The target was a Nudix hydrolase domain-containing protein from Bacteroidota.

Target sequence: MPLFNIRVYGILLDSQQRLLVSDEFIRGAYITKLPGGGLEFGEGTRDCLKREFKEETGLDVTIGEHFYTTDFFQISAFNQKDQIISIYYRVHAEEPIPLETKTKAFDLSPEQTSNPNGESEVFRWVHWNELNADAVTLPIDKVVIELLKKR

Starting nanobody, numbered sequentially along the chain: QVQLVESGGGLVQAGGSLRLSCAASGSISSINQWGWYRQAPGKERELVAAILSNGGANYADSVKGRFTISRDNAKNTVYLQMNSLKPEDTAVYYCNFVKISSSIQIAGIPSYWGKGTPVTVSS

The two are predicted to dock like this:
């Protein structure tokens, strides 16, 4: 039985106008996404995003204004069964941001990608002047980047 | 469905070269990713090289500077040029193809694997 699956993602721009992205290896696929994850029963969407940021990055962030919620039909990229609603918020972190990041896309170690059934991630900053739809992999995230660049 | 056919493996002496090919047929997306993995006897399968839709390539540290991954989108084919081969490169080499849908409503990321092509590097 297909279910609704609510995904919540964060747009974290730092004082240098750099967007935080996650470069992920997911069972043979290389996917660049915004940090975030699935809403769990019993939490609000802002609390979900705080939890996901803490789990993925270790950062204690402040959730700012809502940016975008999908209003079209979308099937999960991973299970091809559940209907997805994606919610994006602006996110703020106190600087200096204590997060280890890479400088090139998909700078994953051999250990992180050796198992074709494994999952791993690294974080990277994308400078505003270099930011476009090609900076992210999935169609919905490309829409969000296009909207962000338009203001 | 996508089918993958690998070729170009075989027996070669240390210091030699081989070029592996992997051709995809079937329902091919315009946005896709290719990888070469290898598995030596008694070891787990490991990534050798990957090439992304944007042209970026990643390599295992053990092959950097010796192996080059490339692709021909017109032929739906990925290549692995293997130079300066060493006995430790002996393995079965597997082609991996990841299909990335451009549909905003359906964003499937199915992955396909070849049957493998053996490479033996003799000392």

Every structure and outcome described here came from computational prediction, and none was measured at the bench.

## Round 1: S111->W

The edit S111->W, in the binder's CDR3, was predicted to weaken binding. Serine had made no consistent contact, whereas tryptophan lay against the target's R27, G28, A29 and F78 and hydrogen-bonded to the R27 backbone. The added contacts did not explain the result, though fitting so large a ring may have carried a cost of its own.

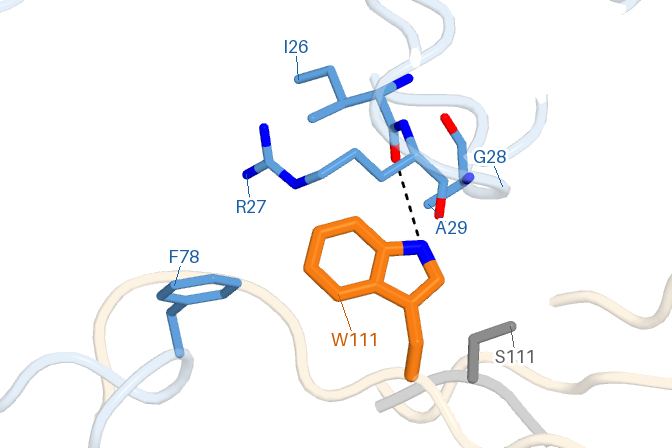
S111->W beside target residues I26, R27, G28, A29 and F78, with the old side chain in gray, the new one in orange and the target's residues in blue. In every panel, a dashed line is a polar contact in that particular model; the text goes by what most predictions agree on, which may be fewer bonds.

## Round 2: A50->V/S103->Y

Together, A50->V/S103->Y was computed to be unfavorable. The binder's A50, in CDR2, had rested against the target's Y30, and S103, in CDR3, had only grazed the target's P139. The variant could not be placed reliably on the target, leaving no new contacts to interpret. Both edits added bulk, and either could have been responsible.

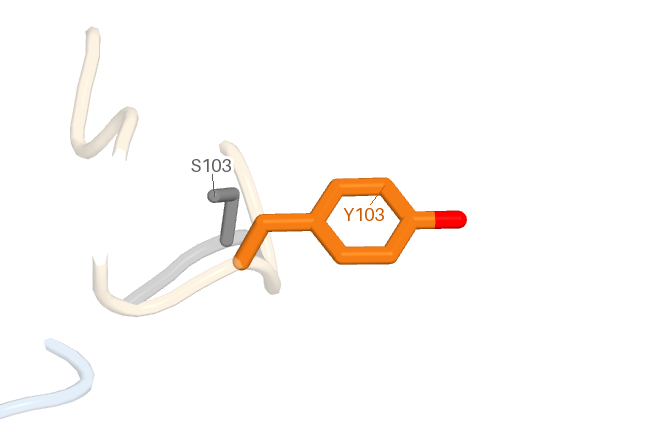
The binder's S103->Y, with no target residue near enough to be drawn.

## Round 3: S103->D

With S103->D alone, the nanobody was predicted to bind more tightly, and this variant became the working design. Serine's glancing contact with the target's P139 disappeared, and aspartate found no regular partner, so the contacts did not account for the gain. A short, charged side chain may have suited an exposed spot on CDR3 or influenced the loop's shape.

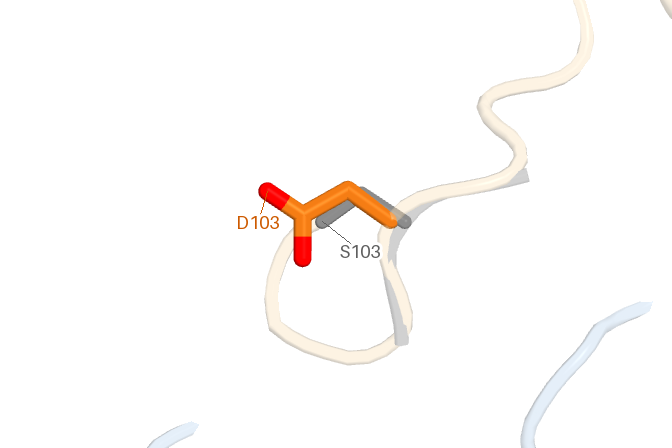
The binder's S103->D, which has no target residue within drawing distance.

## Round 4: I104->L/I106->D

The CDR3 pair I104->L/I106->D was predicted to be deleterious. The binder's I104 had sat in a hydrophobic patch formed by the target's F72, P139, I140 and V143, and leucine kept all of these except I140. The binder's I106 had leaned on the target's A77, a contact that aspartate gave up.

The neighboring binder residues Q105 and A107 also lost their backbone hydrogen bonds to the target's I75. That suggested a loosening of the strand-like pairing between the chains, although this round could not assign it to either edit.

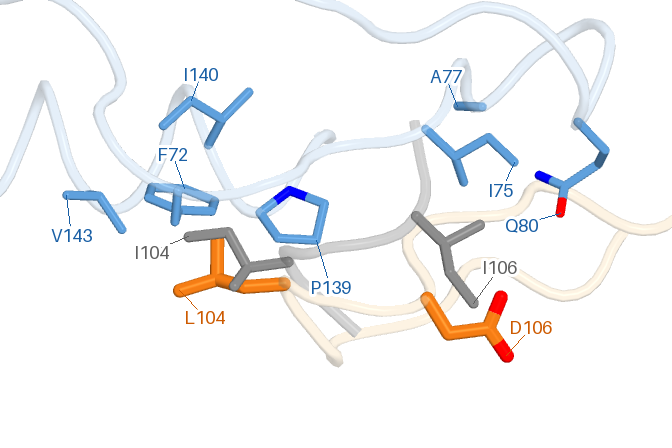
I104->L/I106->D among target residues F72, I75, A77, Q80, P139, I140 and V143.

## Round 5: N58->L

In CDR2, N58->L was predicted to strengthen binding, and it joined D103 in the working design. Asparagine had hydrogen-bonded to the backbone of the target's F106 in the starting complex, but by now it merely brushed that residue and the target's Y30. Leucine settled against both. A nonpolar side chain probably suited these aromatic rings better than a loosely engaged amide.

The framework contacts rearranged too. The binder's Y37 left the target's P116 to lie against F25 and hydrogen-bond to Y30, while the binder's E44 gained a hydrogen bond to the target's S114. The binder's L47 and A50 lost touch with the target's T113 and Y30, respectively.

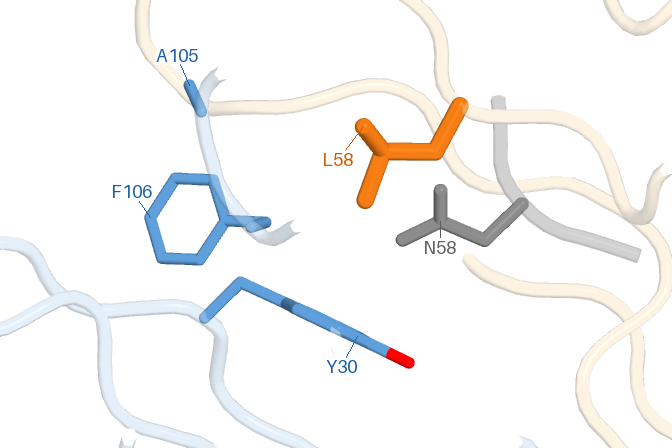
N58->L next to the target's Y30, A105 and F106.

## Round 6: I104->L/I106->D

On the background that now included L58, I104->L/I106->D was again predicted to weaken binding. As before, leucine retained the target's F72, P139 and V143 but not I140, and aspartate failed to replace isoleucine's contact with the target's A77.

The binder also lost hydrogen bonds from A107 to the target's I75 and from Q105 to the target's F73, and its Y37 came away from the target's F25. The recurring loss at A107 suggested that this pair disturbed the seating of CDR3 on either background.

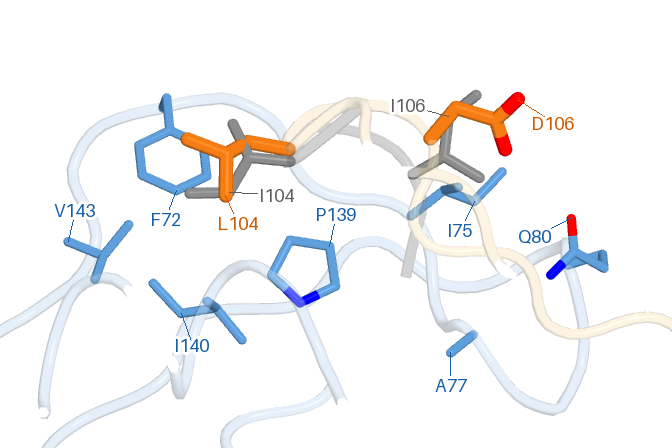
I104->L/I106->D with the target's F72, I75, A77, Q80, P139, I140 and V143.

## Round 7: S102->Y/I104->L

The variant carrying S102->Y/I104->L was predicted to bind far more weakly. In CDR3, S102 had only skimmed the target's P139. Tyrosine pressed against that proline, and the binder took up a different position. Its L104 now met the target's L138 and I140, having left F72, P139 and V143.

The binder's Q105 lost its hold on the target's F73 and I75, while its I106 moved against the target's I26. One plausible reading was that the ring competed with residue 104 for the surface around P139 and pulled the loop out of register.

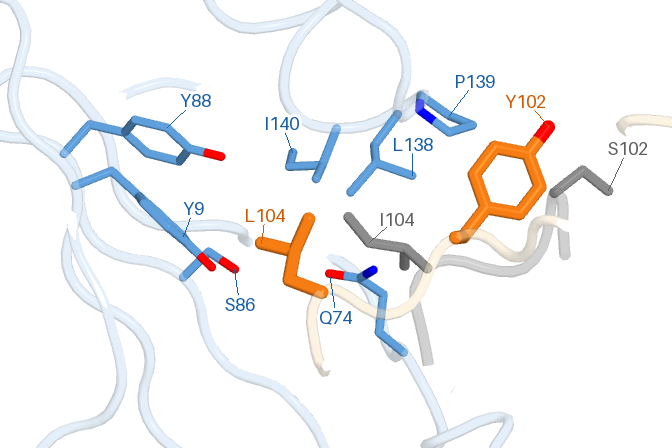
S102->Y/I104->L near target residues Y9, Q74, S86, Y88, L138, P139 and I140, with the old binder superimposed on the new pose.

## Round 8: Q33->E

In CDR1, Q33->E was computed to be strongly unfavorable. Glutamine had lain against the target's Y30 and hydrogen-bonded to its backbone, but with glutamate no dependable binding arrangement emerged. The two side chains are nearly the same shape, so chemistry was the likelier cause. A carboxylate cannot donate a hydrogen bond as an amide can, and it is costly to shield from water.

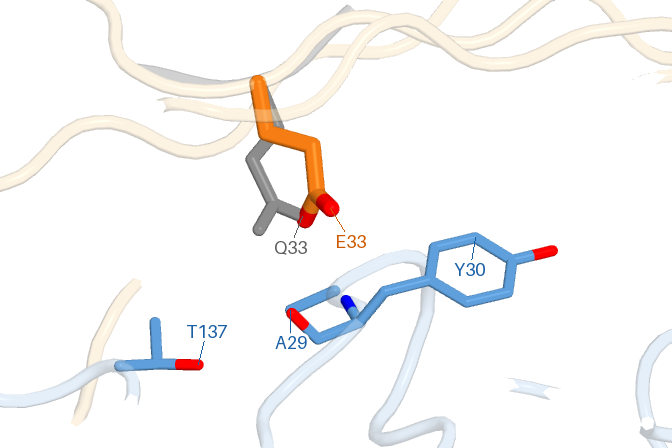
Q33->E by the target's A29, Y30 and T137, with the variant overlaid on the earlier design's pose.

## Round 9: Q105->G

Binding was predicted to weaken with Q105->G in CDR3. Glutamine had rested on the target's F73 and hydrogen-bonded to its backbone, while pairing main chain to main chain with the target's I75. Glycine kept that pairing and extended it to the target's Q74, but lost F73.

The binder's I104 also slipped off the target's P139 and I140, and its Y37 left the target's F25. Removing the side chain and freeing the backbone may have made the loop a poorer support for residue 104.

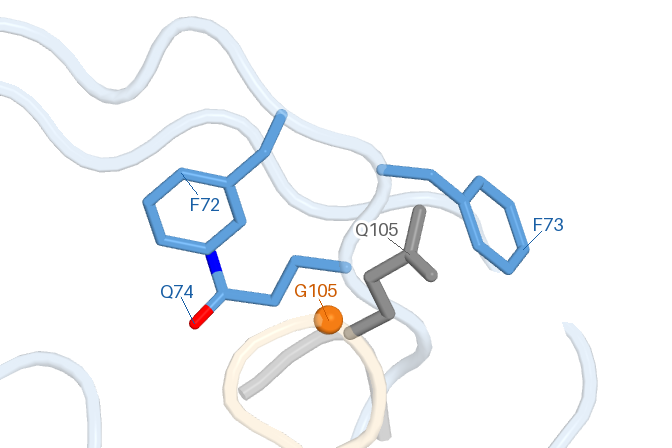
Q105->G alongside target residues F72, F73 and Q74.

## Round 10: I104->L

By itself, I104->L was predicted to be neutral, so the working design kept isoleucine. Leucine reached the target's F72, P139, I140 and V143 just as its isomer had. The binder's Q105 lost its hydrogen bond to the target's F73 backbone at no apparent cost.

This result helped to interpret the earlier pairs. Since leucine alone was tolerated, the setbacks in rounds 6 and 7 pointed to I106->D and S102->Y, either in their own right or in combination with it.

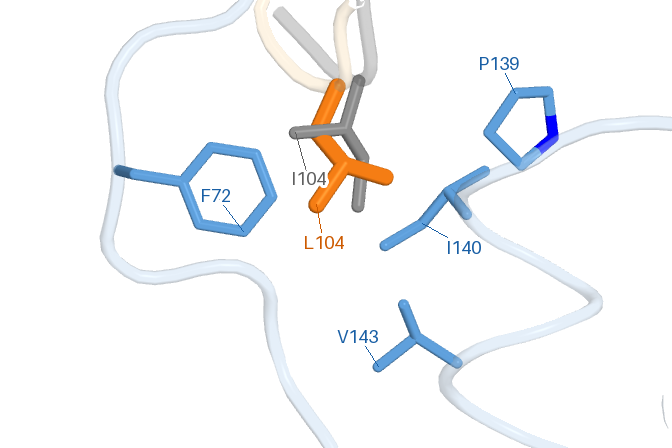
I104->L amid the target's F72, P139, I140 and V143.

## Round 11: Q33->D

The edit Q33->D was predicted to be highly deleterious. Where glutamine had engaged both the side chain and the backbone of the target's Y30, the aspartate variant yielded no trustworthy placement. Acids of two different lengths had now behaved alike, which implicated the negative charge or the missing hydrogen-bond donor more than the reach.

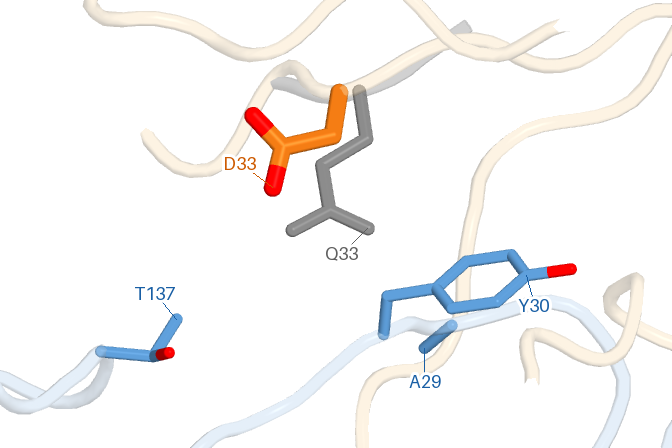
Q33->D near target residues A29, Y30 and T137, with the variant superimposed on the earlier design's pose.

## Round 12: Q33->K/I106->G

With Q33->K/I106->G, the nanobody was predicted to bind more weakly. Lysine stayed against the target's Y30, but its hydrogen bond went to the G28 backbone instead. In CDR3, glycine surrendered isoleucine's contact with the target's A77 and only approached Q80.

The binder moved, bringing its N32 against the target's A29 and Y30 with a hydrogen bond to the Y30 backbone. Meanwhile its Y37 parted from the target's F25 and Y30, and its E44 from the target's S114. Lysine, which can donate hydrogen bonds, seemed less disruptive than the acids, but its effect could not be separated from that of the glycine.

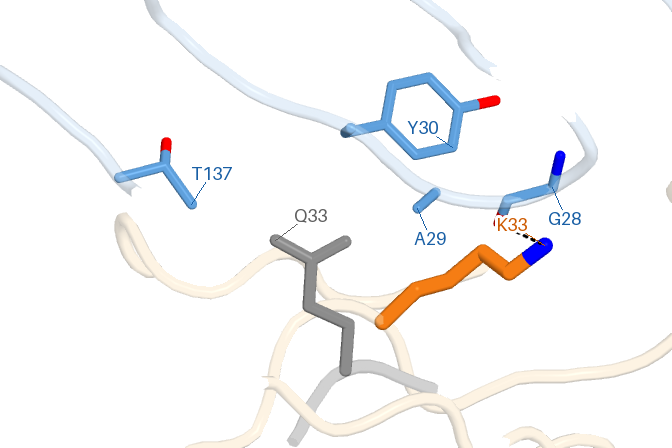
Q33->K with the target's G28, A29, Y30 and T137.

## Round 13: I109->W

In CDR3, I109->W was predicted to weaken binding sharply. Isoleucine had nestled against the target's I26 and I31, and tryptophan kept both while also reaching L138. Elsewhere, the binder's Q105 stopped resting on the target's F73. These modest changes hardly explained so large a penalty, but the indole may have been too bulky to fit without straining the loop.

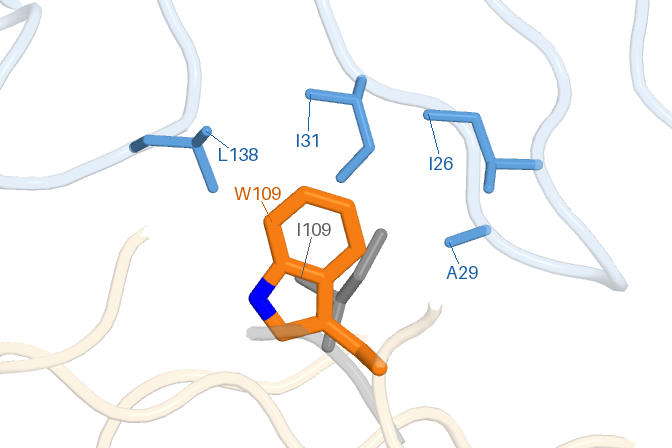
I109->W beside target residues I26, A29, I31 and L138.

## Round 14: I104->L/I109->V

The combination I104->L/I109->V was computed to be favorable, and both edits entered the working design. Leucine again covered the target's F72, P139, I140 and V143, and the binder's Q105 again lost its hydrogen bond to the target's F73. Valine retained the target's I31 and exchanged I26 for A29.

Because I104->L alone had been neutral on the same background, the gain probably came from valine, perhaps in concert with leucine. Taken with the tryptophan result, this suggested that position 109 had limited room and preferred a compact hydrophobic side chain.

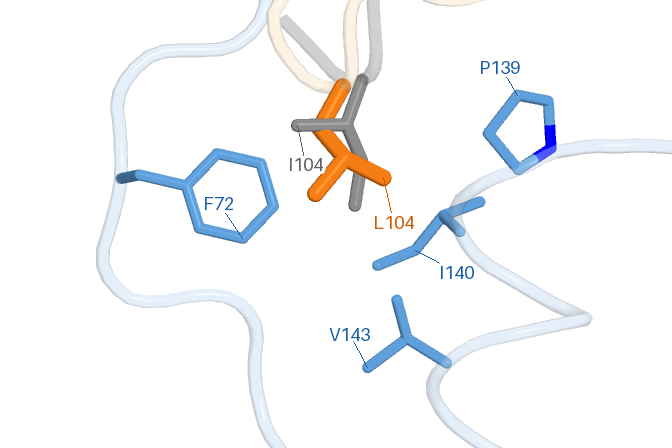
I104->L surrounded by target residues F72, P139, I140 and V143.

## Round 15: S102->I

The CDR3 edit S102->I was predicted to be deleterious. Isoleucine, like serine, made only marginal contact with the target's P139, so the contacts offered no explanation. Both larger, more hydrophobic replacements at this position had now appeared in poorer designs, hinting that a small polar residue suited the loop here.

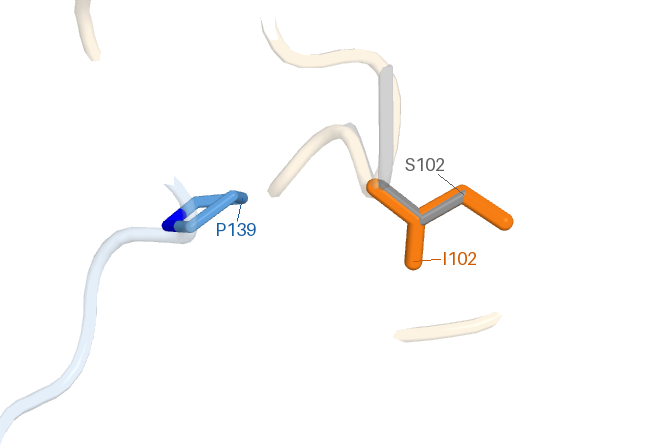
S102->I near the target's P139.

## Round 16: L52->V/L104->M

Weaker binding was predicted for L52->V/L104->M. In CDR2, valine still touched the target's Y30 and F106, and in CDR3, methionine still touched the target's F72, P139, I140 and V143. With the partners unchanged, any difference presumably lay in the quality of the fit. Valine is shorter than leucine and methionine is more flexible, but neither edit was tested alone.

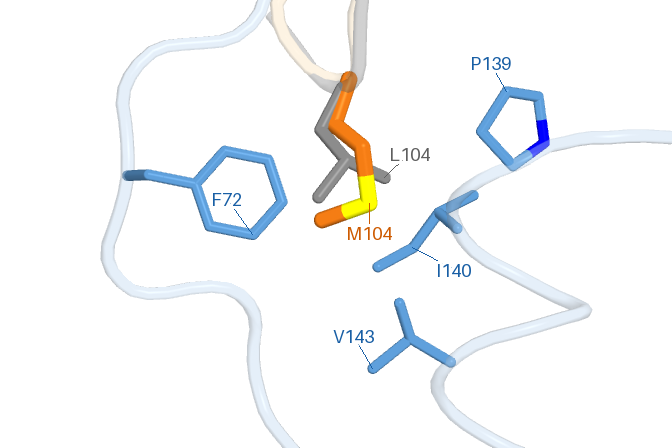
L104->M against target residues F72, P139, I140 and V143.

## Round 17: L52->Y

The edit L52->Y was computed to be very unfavorable. Leucine had fitted against the target's Y30 and F106, whereas the tyrosine variant could not be positioned with any certainty. A longer, rigid ring may have been too much for a space already bordered by these aromatic side chains.

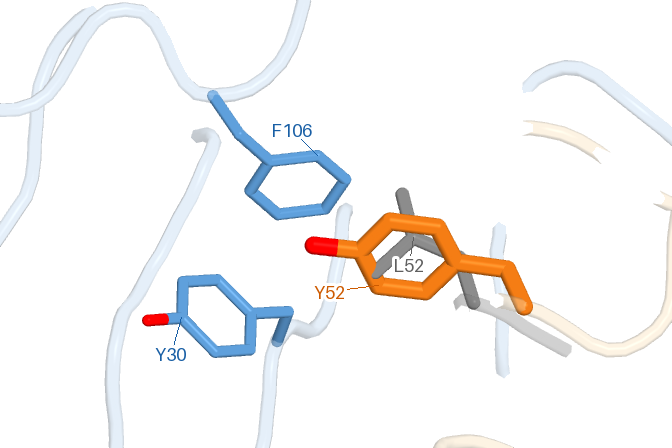
L52->Y by the target's Y30 and F106, with the variant overlaid on the earlier design's pose.

## The final design

The best design of the run was the one from round 14, carrying N58->L/S103->D/I104->L/I109->V. It was predicted to bind far more tightly than the starting nanobody, and its interface was modelled with confidence.

Final sequence: QVQLVESGGGLVQAGGSLRLSCAASGSISSINQWGWYRQAPGKERELVAAILSNGGALYADSVKGRFTISRDNAKNTVYLQMNSLKPEDTAVYYCNFVKISSDLQIAGVPSYWGKGTPVTVSS

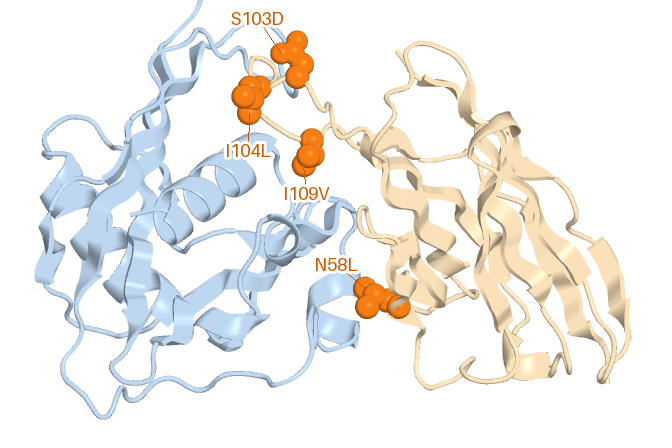
The whole final complex, with the target in pale blue, the binder in pale orange and the side chains that differ from the start as orange spheres.

## What this target wanted from a binder

Around the target's Y30 and F106, the predictions favored leucines at binder positions 52 and 58 and a neutral glutamine at 33, hydrogen-bonded to the Y30 backbone. The binder's framework added support, with Y37 and L47 meeting the target's Y30, and R45 and W113 meeting its P116.

In CDR3, they favored leucine or isoleucine at 104 for the target's F72, P139, I140 and V143, and a compact valine at 109 for its A29 and I31. Between these anchors, the backbones of binder residues 105 and 107 paired with the target's I75, and that of 107 also with A77. Glutamine at 105 and isoleucine at 106 appeared worth keeping for their contacts with the target's F73 and A77. Serine at 102 and aspartate at 103 were preferred despite little direct contact.

The predictions argued against acids at binder position 33, glycine at 105, isoleucine at 102, and large aromatics at 52, 109 or 111. Tyrosine at 102 and aspartate or glycine at 106 also looked unpromising, though they were seen only in paired edits. Overall, the predictions favored medium-sized aliphatic side chains and intact backbone pairing over extra contacts gained through bulk.